The target is an ArsR family transcriptional regulator from Pseudomonadota, and the sequence used here may represent only one domain of the protein. The binding site lies toward its C-terminal end, where a helical segment leads through a short loop into a β-strand. The binder is a helical miniprotein of 90 residues. All structures and outcomes described here are computed, and none has been tested by experiment.

Target sequence: MMLDRIDIEIIRLLQNNGRLSNKQIAAEVGLAPSSVHERMKRLRENGVLTGTHAEVDLASLGIGLEALFMIELAKHGRSTVDRFMDDMLEIPEVRSAHLITGRYDLVIHVVVHDTRHLKNLALDQFTNRPGVTRIETSIIYDTRVNHQLPDLRNRTPQ

Starting binder sequence: GKEEDEKLAREFLELMELKVAEFRILARQVRESNGGDPDSEKELKELRDDYVRQLESARLVGLRRLPDNPELAARVSAAYKEKVEKIKSS

A model of the two together, with the target as the first chain:
């Protein structure tokens, strides 16, 4: 799929504000709203725009802490790791699970009410699981997010 | 402020407690799986060293985030020393 400059600008605008209308986008990029509509349809159909999600205030849901679990697993096959990953995502407190290279095999992002909840979650759902040989729990004290992805298709090194 | 610093210190103390609990569970698993094998003693030593390092990291981060509160910094350091001793004696 080939993305032109207008497609990239539409993506950038939507990454900053996913509630923009076709009319609002059209005004920003200098096109008719129908032209934006057709571009949006193509971006969705081609899998470039994969979805939209609400941003929710964590404190409003009683979430007082975020943490990362870095997990080392005993040596085993790929199907065992895939199953472990799938099991992690069924835990309500888990926000994402990452299979990584390095000293640890997995990084799991969780949300909890407080440190007591974090302790119970870590021990009951992670440390006691068969196959876990090490776990490092790190509390996230600050999170900053850049919602806009860079266009790296034609990156030139400096 | 003072109230936020006390909450932060408490969170580091609870984090250190969690690390000791994690160590105890994993150490028990090593002992039960390997049953006195020479490899289990090496694995236990590596686990102790890893959890001491994790406790030291928690102490350093805690001290960095409590720069102007020597009483709370002392509490964090004292908890570190206590928890390290628990790891080494386990």
């Amino acid at each position: 799929m080939m993305l032109d400059r207008i497609d990239i600008e539409i993506i950038r605008l939507l990454q900053n504000n996913g509630r923009l209308s076709n009319k609002q986008i059209a005004a920003e990029v200098g096109l008719a709203p129908s032209s934006v509509h057709e571009r949006m349809k193509r971006l969705r159909e081609n899998g470039v725009l994969t979805g939209t999600h609400a941003e929710v205030d964590l404190a409003s849901l009683g979430i007082g802490l975020e943490a990362l679990f870095m997990i080392e697993l005993a040596k085993h096959g790929r199907s065992t790791v895939d199953r472990f990953m799938d099991d992690m995502l069924e835990i309500p407190e888990v926000r994402s699970a990452h299979l990584i290279t390095g000293r640890y095999d997995l990084v799991i992002h969780v949300v909890v009410h407080d440190t007591r909840h974090l302790k119970n979650l870590a021990l009951d759902q992670f440390t006691n699981r068969p196959g876990v040989t090490r776990i490092e729990t790190s509390i996230i004290y600050d999170t900053r997010v850049n919602h806009q992805l860079p266009d790296l298709r034609n990156r030139t090194p400096q | 402020g003072k109230e936020e610093d006390e909450k932060l210190a408490r969170e580091f103390l609870e984090l250190m407690e969690l690390k000791v609990a994690e160590f105890r569970i994993l150490a028990r698993q090593v002992r039960e799986s390997n049953g006195g094998d020479p490899d289990s003693e090496k694995e236990l030593k590596e686990l102790r060293d890893d959890y001491v390092r994790q406790l030291e990291s928690a102490r350093l981060v805690g001290l960095r985030r409590l720069p102007d509160n020597p009483e709370l910094a002392a509490r964090v350091s004292a908890a570190y020393k206590e928890k390290v001793e628990k790891i080494k004696s386990s």

On the target, the helical segment runs from Thr115 to Asn128, the loop contains Arg129 and Val132, and the strand extends from Thr133 to Ile139, with Tyr141 just beyond it and Arg103 and Tyr104 in a neighbouring loop. The binder's first helix lies along the helical segment and the strand, while its second helix meets the strand and Tyr141. Each design is made from, and compared with, the best design so far, termed the reference, which is initially the starting binder.

The mutation D50Y is predicted to impair binding. In the reference, Asp50 on the binder's second helix forms a salt bridge with target Arg134. Tyrosine rests against Arg103 and Arg134 and hydrogen-bonds to Tyr104, but it carries no charge. Beside these arginines, the added surface apparently cannot make up for the lost ion pair, and Asp50 is retained.

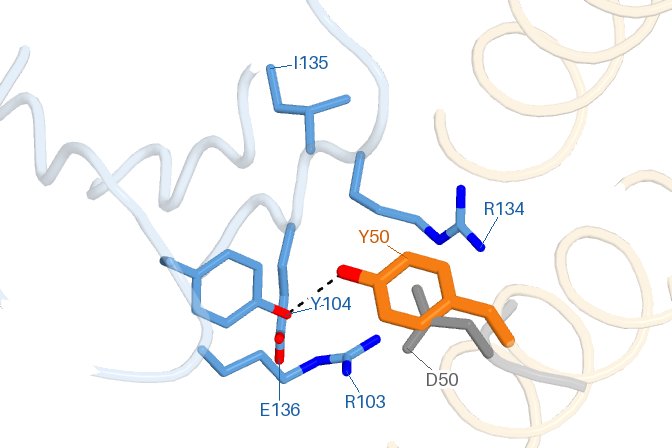
D50Y beside target Arg103, Tyr104 and Arg134, with the old side chain in gray, the new one in orange and target residues in blue. These views use one predicted model apiece and draw its polar contacts as dashes; the text goes by what most predictions agree on, which may be fewer bonds.

With F12I+Q29K, the modelled interaction gets much stronger, and this design becomes the reference. Both positions belong to the first helix. Phe12 lies against target Tyr141, which the smaller isoleucine only brushes. Gln29 merely grazes Thr127, Asn128 and Val132, whereas lysine hydrogen-bonds to the backbone of Thr127, Arg129 and Val132. Carbonyl oxygens exposed where a helix ends are natural partners for an ammonium group, making Lys29 the likelier source of the gain, although the mutations are not tested separately.

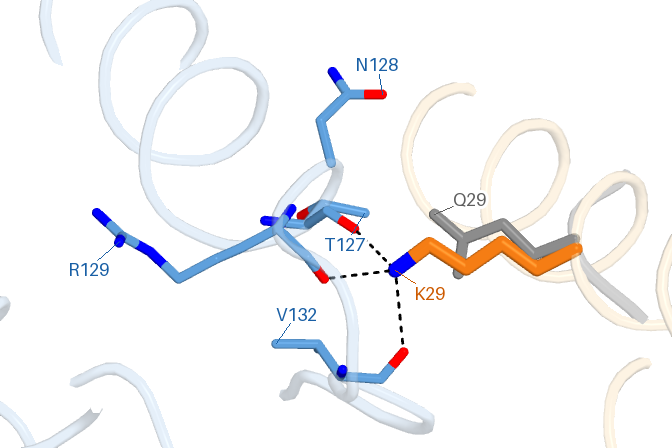
Q29K with target Thr127, Asn128, Arg129 and Val132.

Predicted affinity is lower for R65Y. Arg65, on the binder's second helix, lies against target Tyr141, but tyrosine finds no lasting partner. Elsewhere, binder Leu18 gains contact with Leu118 and binder Glu46 pairs with Arg134, without rescuing the design. The long, flexible arginine may simply reach the target ring more easily, and it stays in place.

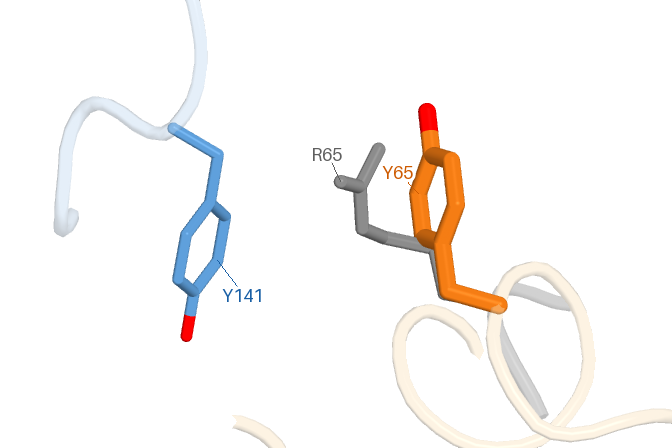
R65Y and target Tyr141.

The pair Y51I+Q54N is predicted to destabilize the complex severely and is discarded. Tyr51 and Gln54 both hydrogen-bond from the second helix to the backbone of target Ile135. Isoleucine has no polar side-chain group and loses contact, while the shorter asparagine touches Glu136 but no longer bonds to the strand. The hydrogen bond from binder Lys19 to the Thr137 backbone also disappears, as does the salt bridge from binder Arg53 to Glu136. The strand seems to need polar side chains of sufficient reach, though the loss cannot be divided between the mutations.

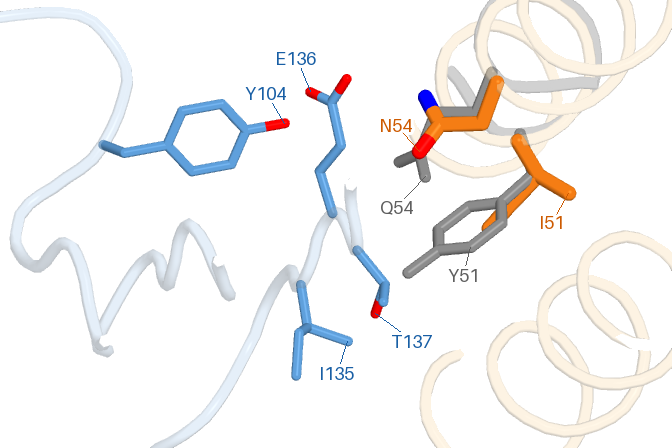
Y51I+Q54N near target Tyr104, Ile135, Glu136 and Thr137.

By the model, R53E+P67A is less likely to bind, so neither mutation is kept. Replacing Arg53 on the second helix removes its salt bridge with target Glu136 and leaves an acid near an acid, with no persistent contact. Position 67, in a binder loop, engages the target as neither proline nor alanine. Charge reversal is the more plausible cause, but an effect on the loop's shape remains possible.

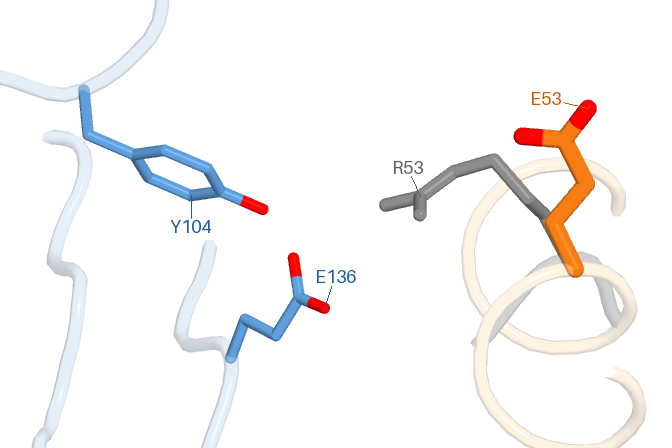
R53E with target Tyr104 and Glu136.

R75Q leaves predicted affinity essentially unchanged. This position is on the binder's third helix, where neither arginine nor glutamine makes sustained contact with the target, consistent with the neutral result. The reference keeps Arg75.

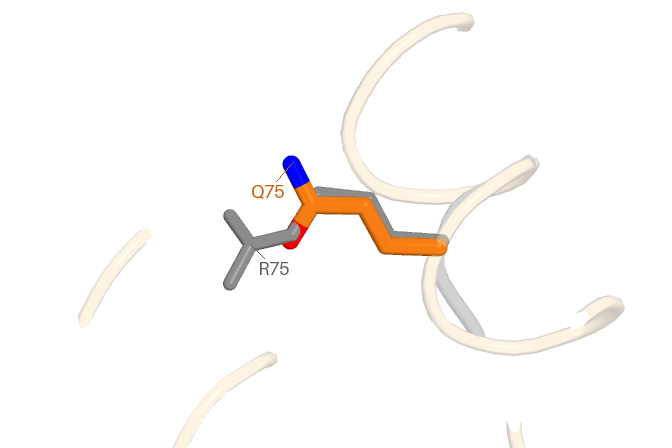
R75Q, with no target residue close enough to be drawn.

For L15V+E22Q, the modelled interaction is about as strong as that of the reference, which remains in place. On the first helix, Leu15 contacts target Thr137, whereas valine contacts Ile139. Glu22 lies against Thr127 and Ile135 and hydrogen-bonds to Thr137; glutamine preserves the packing but bonds to Thr127 instead. Binder Gln54 also loses its bond to the Ile135 backbone. From this design alone, the mutations could be individually neutral or could offset each other.

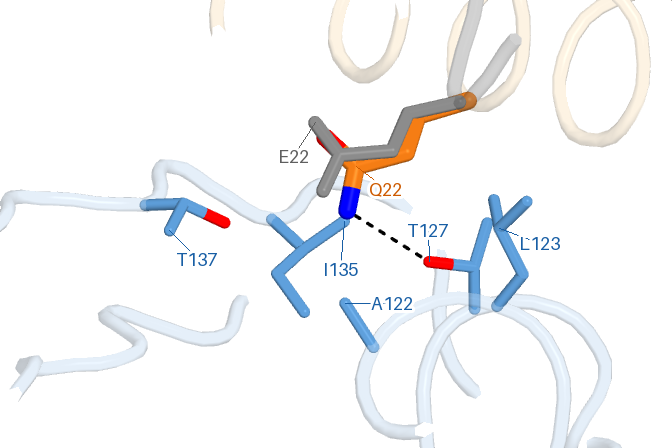
E22Q among target Ala122, Leu123, Thr127, Ile135 and Thr137.

E22R+R65N is predicted to impair binding greatly and is set aside. It replaces binder Glu22, which sits between the target's helix and strand, and binder Arg65, which adjoins Tyr141. The model cannot place this binder reliably, so no new contacts can be described. Arginine may be too large for the space by Thr127 and Ile135, but the change at position 65 could also contribute.

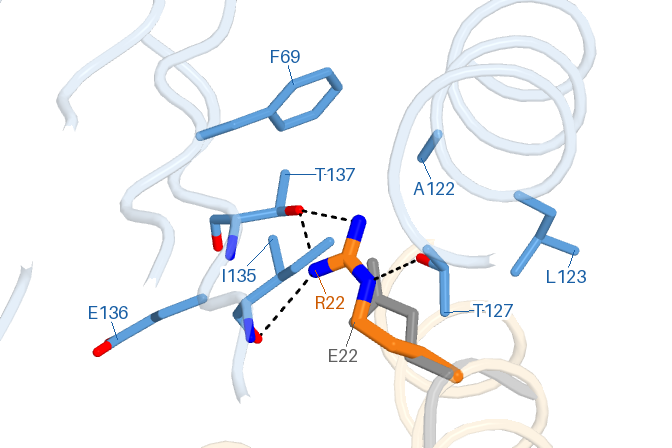
E22R with target Phe69, Ala122, Leu123, Thr127, Ile135 and Thr137.

The modelled interaction gets weaker with E11A. Glu11, on the first helix, rests against target Thr115, while alanine only skims Thr115 and Ile139. A methyl group is probably too short to cover this part of the site, and the glutamate is retained.

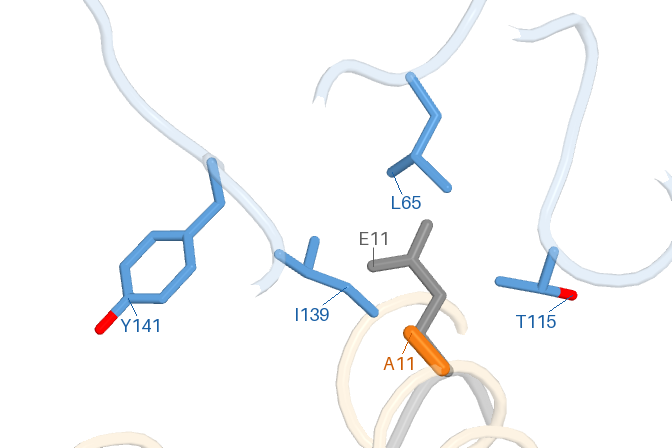
E11A near target Leu65, Thr115, Ile139 and Tyr141.

L8I has no appreciable effect on predicted binding and is not adopted. Leu8, near the start of the first helix, touches target Tyr141, and the β-branched isoleucine does not maintain that contact. This peripheral interaction therefore appears to contribute little.

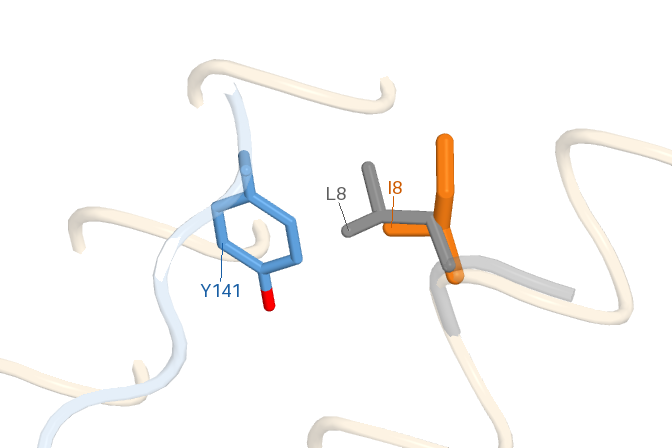
L8I and target Tyr141.

Predicted affinity is far lower for E22K. Lysine displaces the binder glutamate that contacts Thr127, Ile135 and Thr137, and the model finds no dependable arrangement of the complex. Here the mutation at position 22 is sufficient by itself. Together with the arginine design, this suggests that a long, positively charged side chain is poorly accommodated in this partly nonpolar space. Glu22 stays.

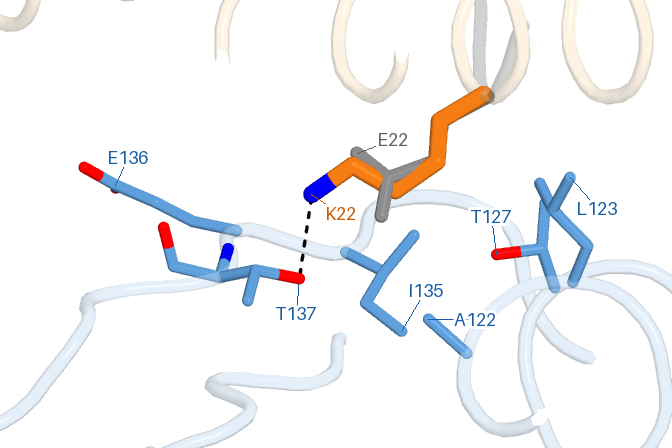
E22K among target Ala122, Leu123, Thr127, Ile135 and Thr137.

The model makes L47M+D50L much less likely to bind, and the reference is unchanged. On the second helix, Leu47 lies against target Arg134, while methionine makes only glancing contact with Thr133 and Arg134. Asp50, which in this reference forms salt bridges with Arg103 and Arg134, gives way to a leucine that simply rests against Arg134. Binder Arg53 and Gln54 lose their bonds to Glu136 and Ile135, although binder Glu17 pairs with Lys119. As with D50Y, removing the acid probably matters, but methionine may share responsibility.

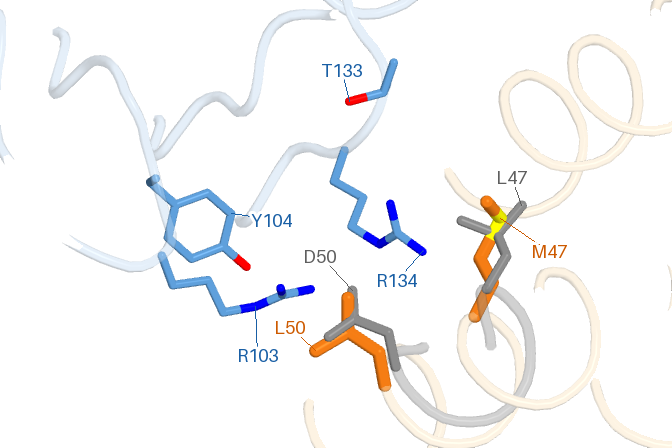
L47M+D50L beside target Arg103, Tyr104, Thr133 and Arg134.

K29E is predicted to destabilize the complex substantially. Binder Lys29 hydrogen-bonds to the backbone of Thr127, Arg129 and Val132, whereas glutamate scarcely reaches Val132. A carboxylate cannot donate hydrogen bonds to carbonyl oxygens and is likely repelled by them. Lysine is kept, and the result supports its proposed role in F12I+Q29K.

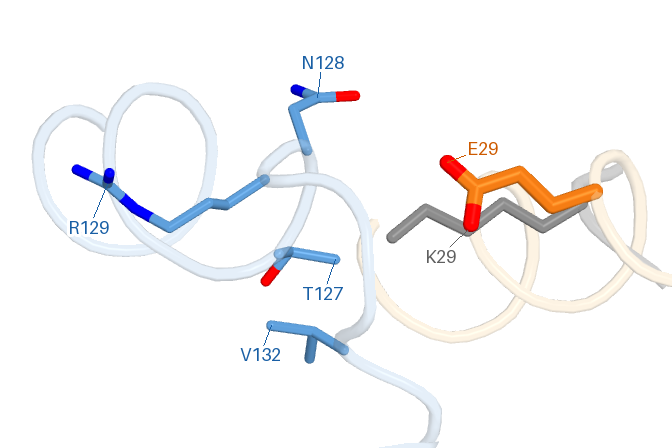
K29E with target Thr127, Asn128, Arg129 and Val132.

On its own, E22Q is predicted to improve binding and becomes the reference. The binder side chain again keeps its packing with Thr127 and Ile135 and exchanges a hydrogen bond to Thr137 for one to Thr127, while Gln54 loses its bond to Ile135. An amide of the same length as glutamate may be easier to bury, and can both donate and accept hydrogen bonds. The comparison also suggests that L15V cancelled this benefit in the earlier pair.

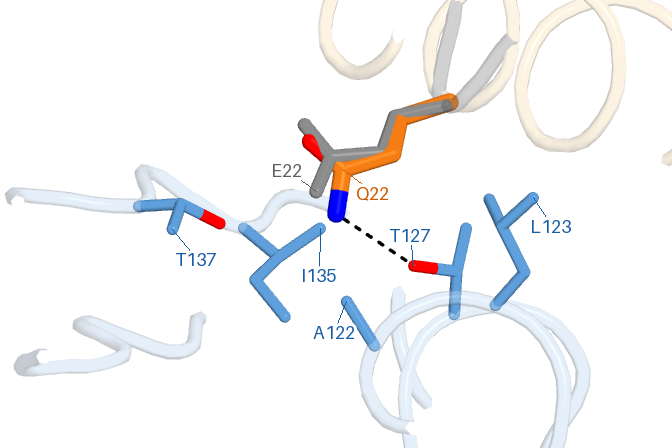
E22Q with target Ala122, Leu123, Thr127, Ile135 and Thr137.

V61F makes the modelled interaction stronger and is carried forward. Val61, on the second helix, is only marginally in contact with target Tyr141, but phenylalanine settles against it as binder Arg65 loses that contact. Binder Glu11 gains a hydrogen bond to Tyr141, and Gln54 recovers its bond to the Ile135 backbone. The larger aromatic surface plausibly fills a gap that valine leaves open.

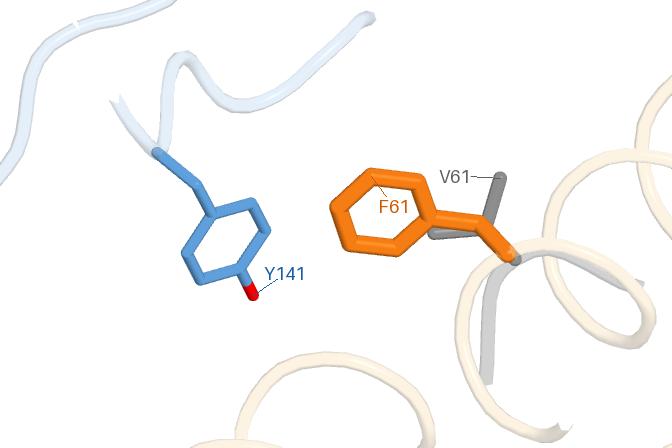
V61F and target Tyr141.

With Q54R, predicted affinity is much lower, and the mutation is not kept. Arginine retains the bond from binder position 54 to the Ile135 backbone and the contact with Glu136, adding a hydrogen bond to Tyr104 and a salt bridge with Glu136. However, it brings positive charge close to target Arg103 and Arg134, and binder Arg53 loses its pairing with Glu136 while binder Lys19 acquires one. Repulsion and competition for the same acid probably outweigh the added bonds.

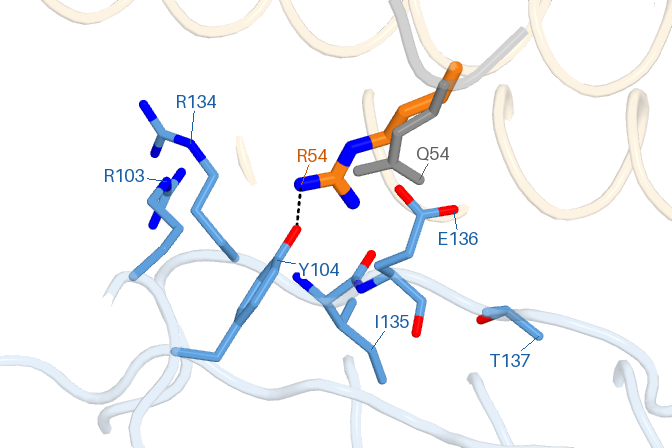
Q54R among target Arg103, Tyr104, Arg134, Ile135, Glu136 and Thr137.

The best design overall carries F12I+E22Q+Q29K+V61F. Its predicted binding is far stronger than that of the starting binder, and its interface is modelled with confidence, with Gln22 now hydrogen-bonding to both Thr127 and Thr137.

Final binder sequence: GKEEDEKLAREILELMELKVAQFRILARKVRESNGGDPDSEKELKELRDDYVRQLESARLFGLRRLPDNPELAARVSAAYKEKVEKIKSS

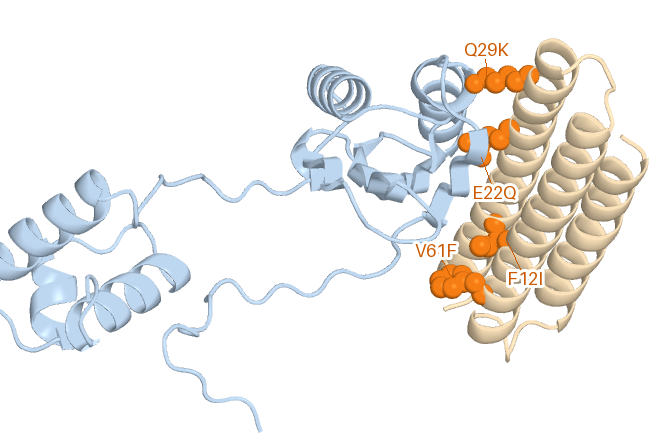
The final complex, with the target in pale blue, the binder in pale orange and side chains that differ from the start as orange spheres.

Against this target, the predictions favor a first helix with lysine at position 29 for the backbone around Thr127 to Val132, glutamine at 22 between helix and strand, and a side chain with the reach of glutamate at 11. Leu15, Leu18, Ala21, Ile25 and Leu26 supply the surrounding nonpolar contacts, although most are not varied here. On the second helix, the predictions favor an acid at 50 for target Arg103 and Arg134, arginine at 53 for Glu136, the neutral hydrogen-bonding Tyr51 and Gln54 for the Ile135 backbone, and phenylalanine at 61 for Tyr141. They disfavor positive charge at 22 or 54, negative charge at 29 and tyrosine at 65, and probably also loss of the native charge at 50 or 53 and shorter side chains at 15, 51 or 54.